The target was an ester cyclase from Streptomyces albus, or possibly one domain of it. Its binding site combined an exposed β-strand with neighbouring helices, loops and a largely hydrophobic patch.

Target sequence: MNDRRFSDLDESVQDELTYNDKVLTRQEYADMIAADIKAVPDLRFDAHLLLTDDDIVACRLWFDCTPTGTLFGQTPTGRRISFGEHVFYRFRAGRIAQVWSLIDRDAVATQLTG

The starting design, an 83-residue minibinder, met this site with its second strand and second helix.

Starting sequence: EDEFVFELDEDTDLEDVEDELEEDPDGISFSFTYDDDDGVATFSISPDGGSDDGYALYLFLLFLAFIKNIAEWLNRRRRKRRQ

Computed backbone of the complex, before any changes:
């Protein structure tokens, strides 16, 4: 029986993980993500590319949103923006153990200041 | 305290996955595509009719669960093709 119920973050993320080579607790990772996405009430997750090899997932995410709070140090302008993220996840025992994330912060800054 | 349950197995048809994802009544839309020739998956998770800051953490949790399940599904398909 394949019972994959997703009730909270401890089913998806190790109690400690690395994020861009820095050790975080699960809660620190959740807090970081929550702070970022709170700025973007119309957030959606569009994975334009998802590839796997064993315990690694590589993903190209695309965001098309209108921020209402500070995002990556940029003040909201009411303007709709779009930007990409390339992220690698490594799983251990079915939970995320490592994350390497690169967000196109220059695209965000250009669209919110220019 | 609501939980979303999303399951893929080795025998799940792509069309069935898309139908199940589109039936979510909680105001969250899913879509999923898989190109068997390329071995590439795409997906989208979004709120249906508007933005609401109450969904942000749920969307992220669903995203994590979704990539895990899709990754396991893709790895199983690759193992079956090799054998």
């Amino acid at each position: 029986m394949n019972d994959r119920r997703f009730s909270d973050l401890d089913e998806s993320v190790q109690d400690e993980l690395t994020y861009n080579d820095k050790v975080l607790t699960r809660q620190e990772y959740a807090d970081m993500i929550a702070a970022d996405i709170k700025a973007v009430p119309d957030l959606r997750f569009d994975a334009h590319l998802l590839l796997t090899d064993d315990d690694i997932v590589a993903c190209r995410l695309w965001f098309d949103c209108t921020p209402t709070g500070t995002l990556f140090g940029q003040t909201p302008t009411g303007r709709r923006i779009s930007f990409g993220e390339h992220v690698f996840y490594r799983f251990r025992a079915g939970r995320i153990a490592q994350v390497w994330s690169l967000i196109d912060r220059d695209a965000v800054a250009t669209q919110l200041t220019g | 305290e609501d939980e979303f349950v999303f399951e893929l197995d080795e025998d799940t048809d792509l069309e069935d996955v898309e139908d199940e994802l589109e039936e979510d009544p909680d105001g969250i839309s899913f879509s999923f595509t898989y190109d068997d020739d390329d071995g590439v998956a795409t997906f989208s998770i979004s709120p249906d009719g508007g933005s609401d800051d109450g969904y942000a953490l749920y969307l992220f949790l669903l995203f994590l669960a979704f990539i895990k399940n899709i990754a396991e599904w893709l790895n199983r398909r690759r193992r079956k093709r090799r054998q």

All structures and changes in binding described here were predicted by computation, not observed in experiments.

## Trial 1: L61->Y

Binder helix residue L61, against the target's D8 and L9, became tyrosine. The variant came out level with the start in the prediction and was not kept. Y61 retained only L9, while binder Y58 gained target F6, perhaps an even trade.

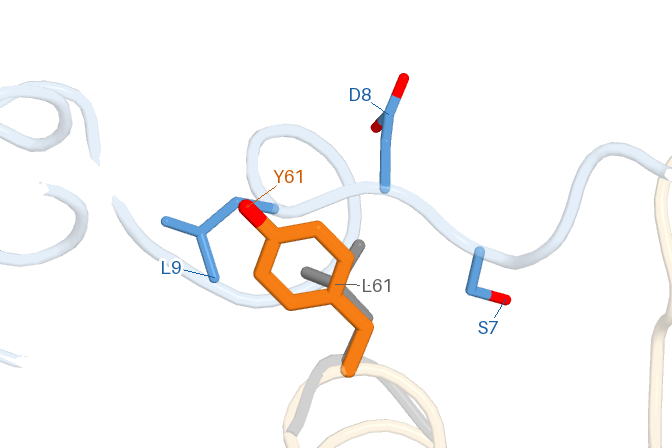
L61->Y near target S7, D8 and L9, with the old side chain gray, the new one orange and target residues blue. In every panel, a dashed line is a polar contact in that particular model; the text follows the consensus of the predictions, so the two can differ.

## Trial 2: L59->F

Phenylalanine replaced helix residue L59, which rested on target F45. The prediction was essentially a tie, so leucine stayed. F59 met the same partner, suggesting that extra bulk offered little.

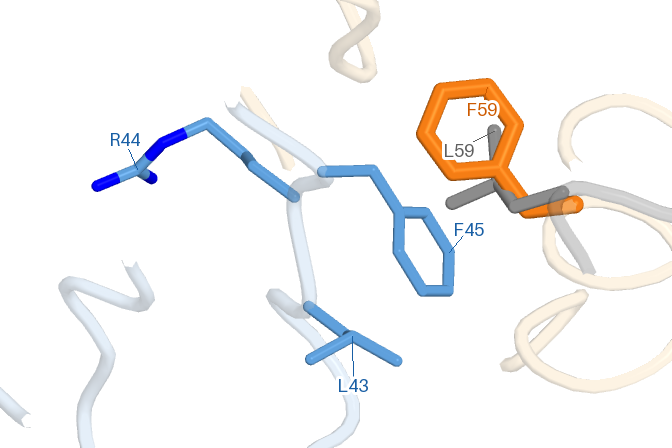
L59->F beside target L43, R44 and F45.

## Trial 3: E7->I, L64->K, A71->E

Binder loop residue E7 had no lasting partner. On the helix, L64 contacted target S12, Y89 and I96, and A71 grazed T52 and V57. The variant fell far behind in the prediction, with no reliable placement on the target. Burying a charge at position 64 was a plausible cause, though not tested alone.

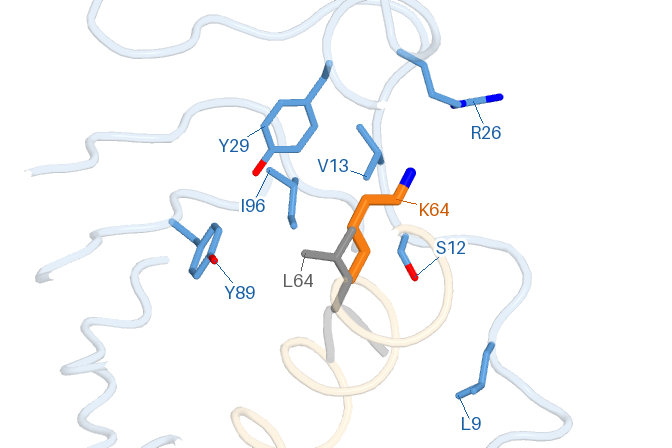
L64->K among target residues including S12, Y89 and I96.

## Trial 4: A56->R, L57->F

Helix residue A56 lay against target I37, which binder L57 only brushed. The pair came out ahead in the prediction, giving a new best design so far. R56 hydrogen-bonded to the backbone of target I37, K38 and V40 and reached P41 and L43. F57 covered target A30, I33, A34 and I37. Arginine suits the free carbonyls at a helix end, and phenylalanine a nonpolar helix face, so either could have helped.

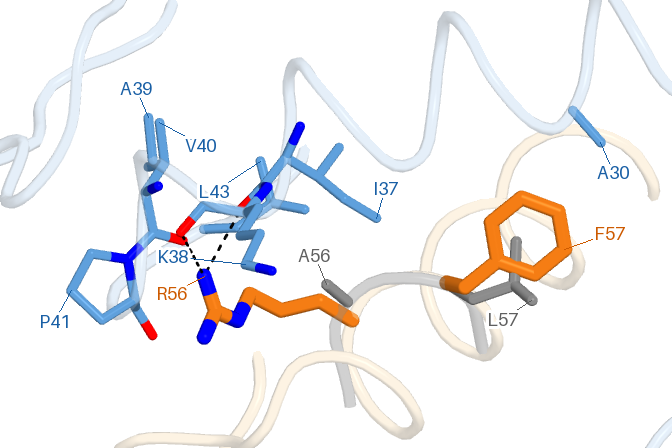
A56->R and L57->F near target A30, I37, K38, V40 and P41.

## Trial 5: I67->V

Helix residue I67, touching target L50 and Y89, was shortened to valine. The prediction put this ahead, and it was kept. V67 held Y89 and exchanged L50 for target V57, perhaps because a smaller side chain let the helix settle differently.

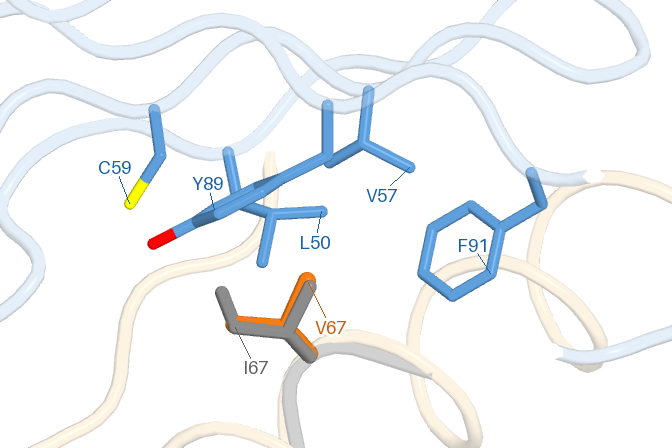
I67->V beside target L50, V57, Y89 and F91.

## Trial 6: D11->N, D53->E, A71->S

Binder loop residue D11 lacked a regular partner. On the helix, D53 skimmed target I37 and K38, and A71 skimmed T52 and V57. Together the substitutions moved ahead in the prediction and were carried forward. N11 stayed unengaged, E53 settled against target K38 and S71 against T52, while binder F57 lost target A34. A closer fit at either helix position may have contributed.

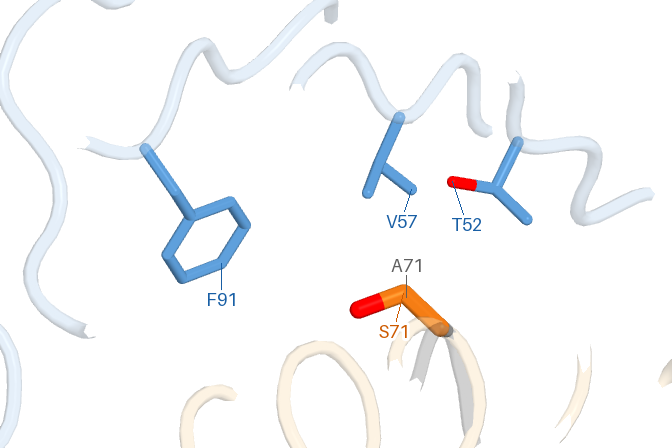
A71->S near target T52, V57 and F91.

## Trial 7: G50->P

Proline replaced loop residue G50, which scarcely reached target P41. This came out ahead in the prediction and was retained. P50 rested on P41, and binder L64 regained target I96, although R56 lost its hydrogen bond to target V40. Proline probably stiffened the loop while adding nonpolar surface.

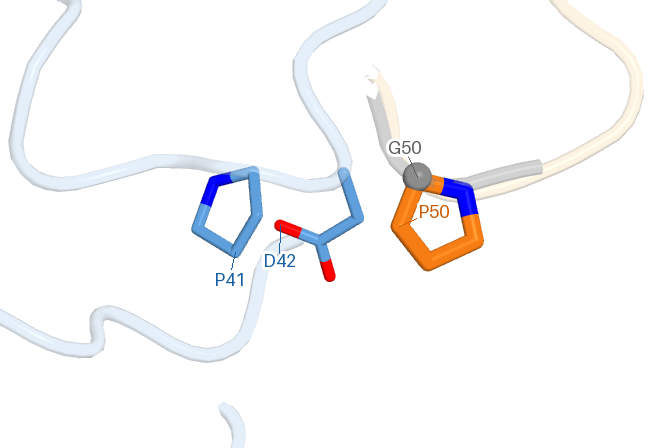
G50->P beside target P41 and D42.

## Trial 8: G39->L, S51->M

Binder strand residue G39 lightly touched target L50 and L51, and loop residue S51 shared a backbone hydrogen bond with target P41. The prediction left this pair far behind, without a dependable complex. Either larger side chain might have caused crowding, but there were no contacts to judge by.

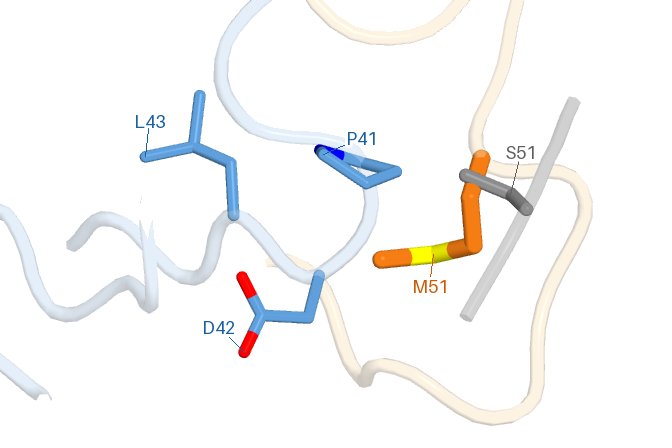
S51->M near target P41, D42 and L43.

## Trial 9: V40->I, T42->A, L74->I

On the binder strand, V40 contacted target L49 and L51, and T42 contacted H48. Helix residue L74 met target T52. The combination pulled ahead in the prediction and became the best design so far. Each position kept its partners, and binder A41 gained contact with target L50. The strands may have fitted more snugly, though no single substitution could be credited.

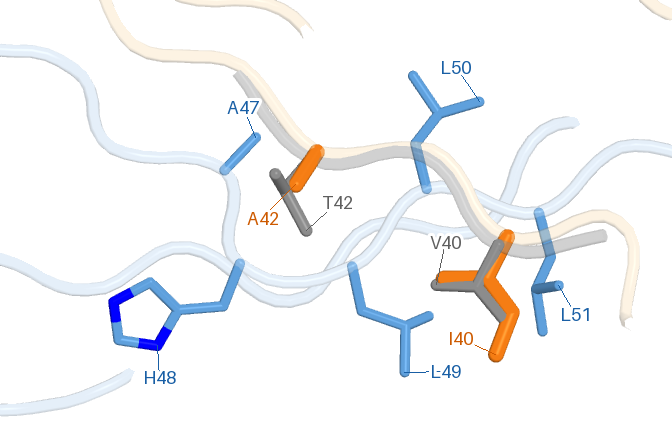
V40->I and T42->A along target A47 to L51.

## Trial 10: N75->Q

Helix residue N75, hydrogen-bonded to the backbone of target D54, became glutamine. It finished level in the prediction and was dropped. Q75 kept that bond and added one to target T52, a gain possibly offset by its greater flexibility.

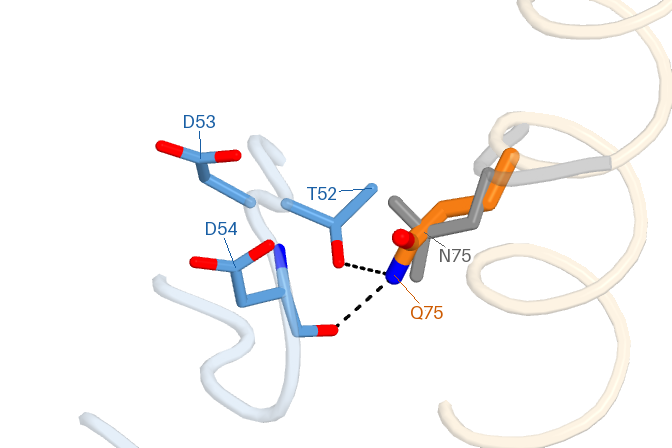
N75->Q beside target T52, D53 and D54.

## Trial 11: A42->P

Proline replaced strand residue A42, which lay against target H48. The variant came out far behind in the prediction, and no trustworthy binding arrangement emerged. Unlike threonine or alanine, proline lacks a backbone NH and fits poorly within a strand, so it likely disrupted pairing.

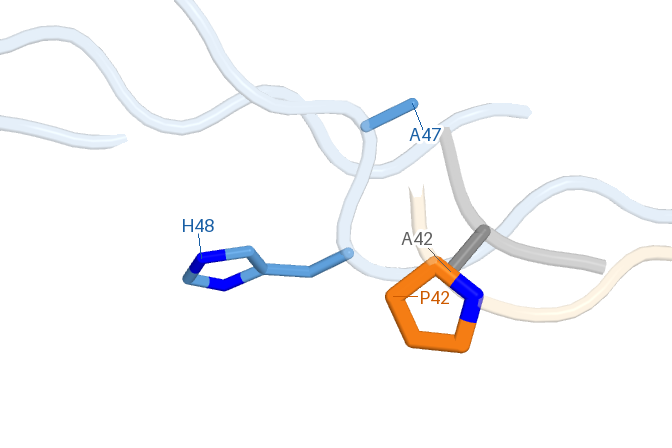
A42->P near target A47 and H48.

## Trial 12: S44->T

Strand residue S44, touching target D46, became threonine. The prediction hardly moved, and serine stayed. T44 still met D46, its added methyl apparently offering little, while binder I70 lost target L50.

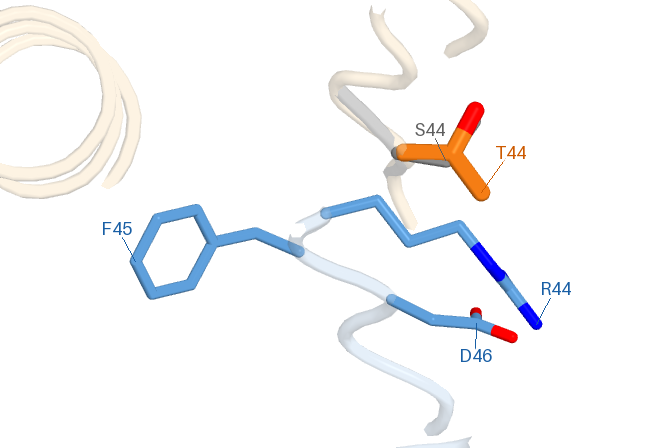
S44->T beside target R44, F45 and D46.

## Trial 13: E3->N

Asparagine replaced loop residue E3, which grazed target F6. Neither ahead nor behind in the prediction, it was not adopted. N3 had no persistent contact, suggesting a peripheral position.

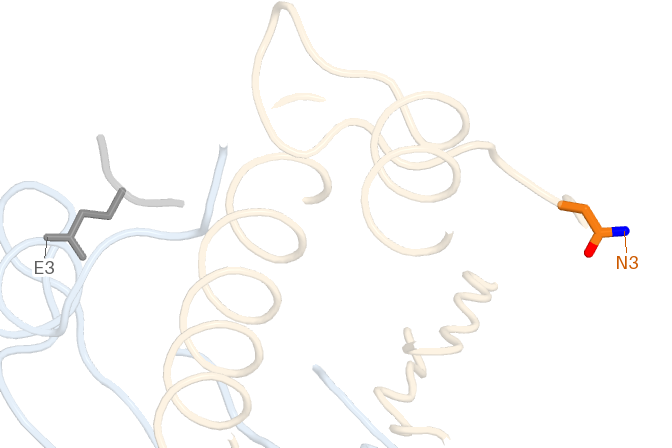
E3->N, with the old binder overlaid on the new pose and no target residue near enough to draw.

## Trial 14: E3->L, A41->D, R56->M

Binder E3 brushed target F6, and strand residue A41 both touched target L50 and paired with its backbone. Helix residue R56 hydrogen-bonded to the backbone of target I37 and K38. This set landed far behind in the prediction. L3 reached target S7, D41 kept only the backbone bond, and M56 touched target I37 and L43 without hydrogen bonds. Binder I40 also lost target L49 and L51. Losing arginine's bonds or placing a charge beside leucine could each have been costly.

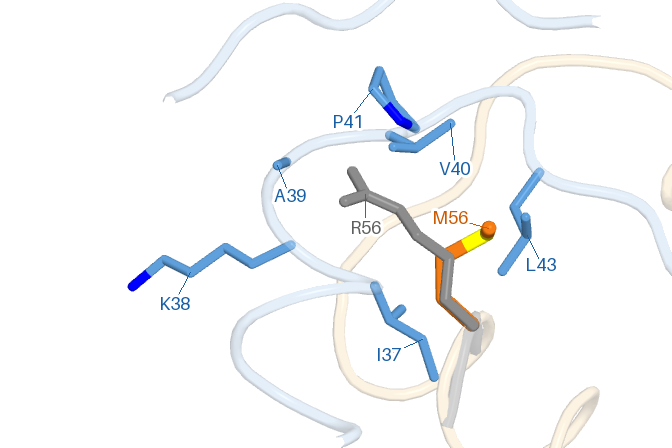
R56->M near target I37, K38, P41 and L43.

## Trial 15: I45->V, P47->L, E53->D

On the binder strand, I45 paired with the backbone of target F45, and P47 touched R44. Helix residue E53 met target K38. The variant trailed far behind in the prediction and could not be placed reliably. Losing proline's rigidity may have mattered, but no contacts were available to identify the cause.

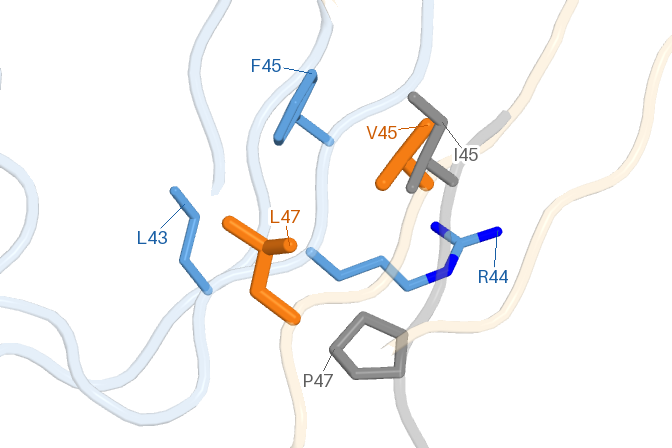
I45->V and P47->L beside target L43, R44 and F45.

## Trial 16: S44->T, S71->A

Strand residue S44 contacted target D46, and helix residue S71 contacted target T52. The pair drew level in the prediction and was not kept. Both partners remained, and binder V67 gained target L50. Since S44->T alone had also been neutral, the hydroxyl of S71 seemed dispensable.

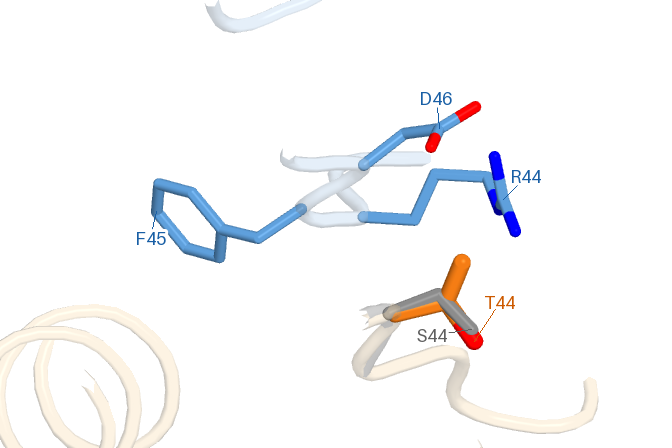
S44->T with target R44, F45 and D46.

## Trial 17: D38->Y, L62->Y, K68->L

Binder loop residue D38 skimmed target L51, and helix residue L62 had no stable partner. Further along, K68 lay against target F91 and G94, hydrogen-bonding to the latter's backbone. In the prediction the variant dropped far behind. The binder shifted, with L68 meeting target T52, D55, V57 and F91, Y62 grazing target S12, and Y38 unengaged. Contacts from binder S44, L59 and V67 to target D46, F45 and Y89, respectively, disappeared. Lysine may have held the helix in register, though the tyrosines could also have disturbed it.

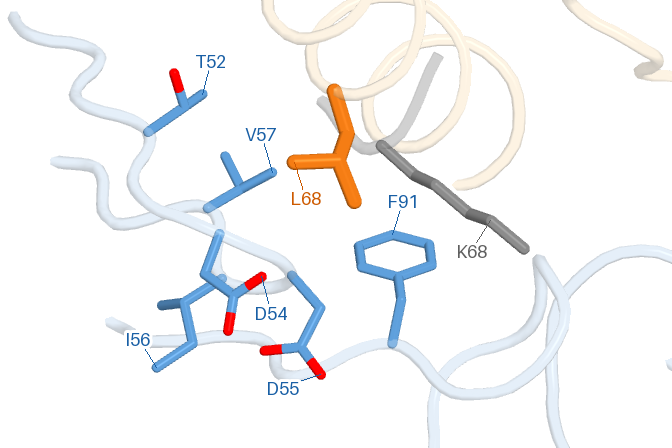
K68->L near target T52, D55, V57 and F91, with the old binder overlaid on the new pose.

## Trial 18: E3->S, F43->L, L62->I

Binder E3 lightly touched target F6, and L62 lacked a consistent partner. Strand residue F43 paired with the backbone of target A47 and covered A47 and L50. These substitutions came out behind in the prediction. S3 and I62 made no lasting contacts, and L43 kept only the backbone bond. Binder S46 and K68 lost their hydrogen bonds to target R44 and G94, although S44 gained one to target D46. Losing the aromatic ring was a likely, but not isolated, cause.

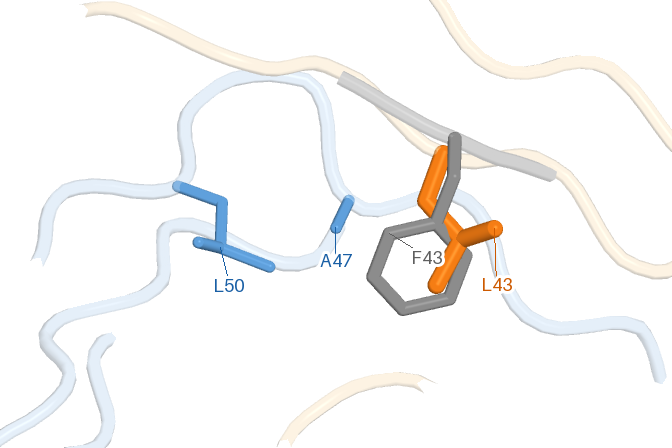
F43->L beside target A47 and L50.

## What the predictions favored

The best design overall came from trial 9 and finished far ahead of the start in the prediction. It carried D11->N, V40->I, T42->A, G50->P, D53->E, A56->R, L57->F, I67->V, A71->S and L74->I.

Final sequence: EDEFVFELDENTDLEDVEDELEEDPDGISFSFTYDDDDGIAAFSISPDGPSDEGYRFYLFLLFLAFVKNISEWINRRRRKRRQ

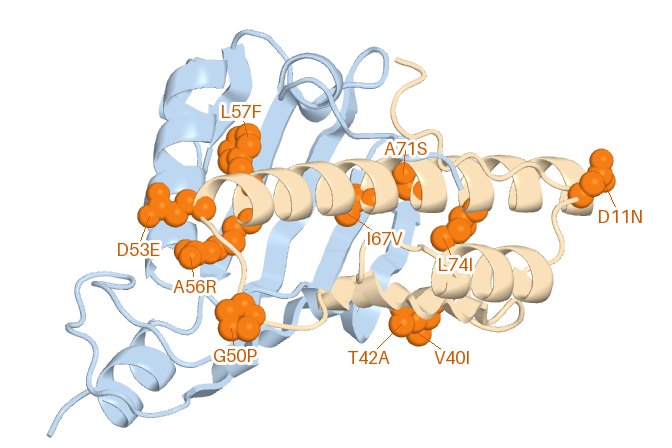
The final complex, with the target pale blue, the binder pale orange and side chains that differ from the start as orange spheres.

The predictions favored a binder strand whose A41, F43 and I45 paired with the backbone of target L50, A47 and F45, with nonpolar side chains at 40, 41 and 43 covering the target's leucines. In the following loop, proline at 50 was preferred to glycine against target P41.

Along the binder helix, they favored aromatic F57, F60 and F63 over the surface formed by target I33, F45 and Y89, followed by aliphatic L64 and a compact valine at 67. Long basic side chains, R56 and K68, flanked this hydrophobic stretch and hydrogen-bonded to the target backbone.

Larger side chains at binder 59, 61 or 75 brought no predicted gain. The clearest thing to avoid was proline at strand position 42. Less certainly, because the substitutions came in groups, the predictions also disfavored charges at 41 or 64, bulk at 39 or 51, and the loss of F43, P47, R56 or K68.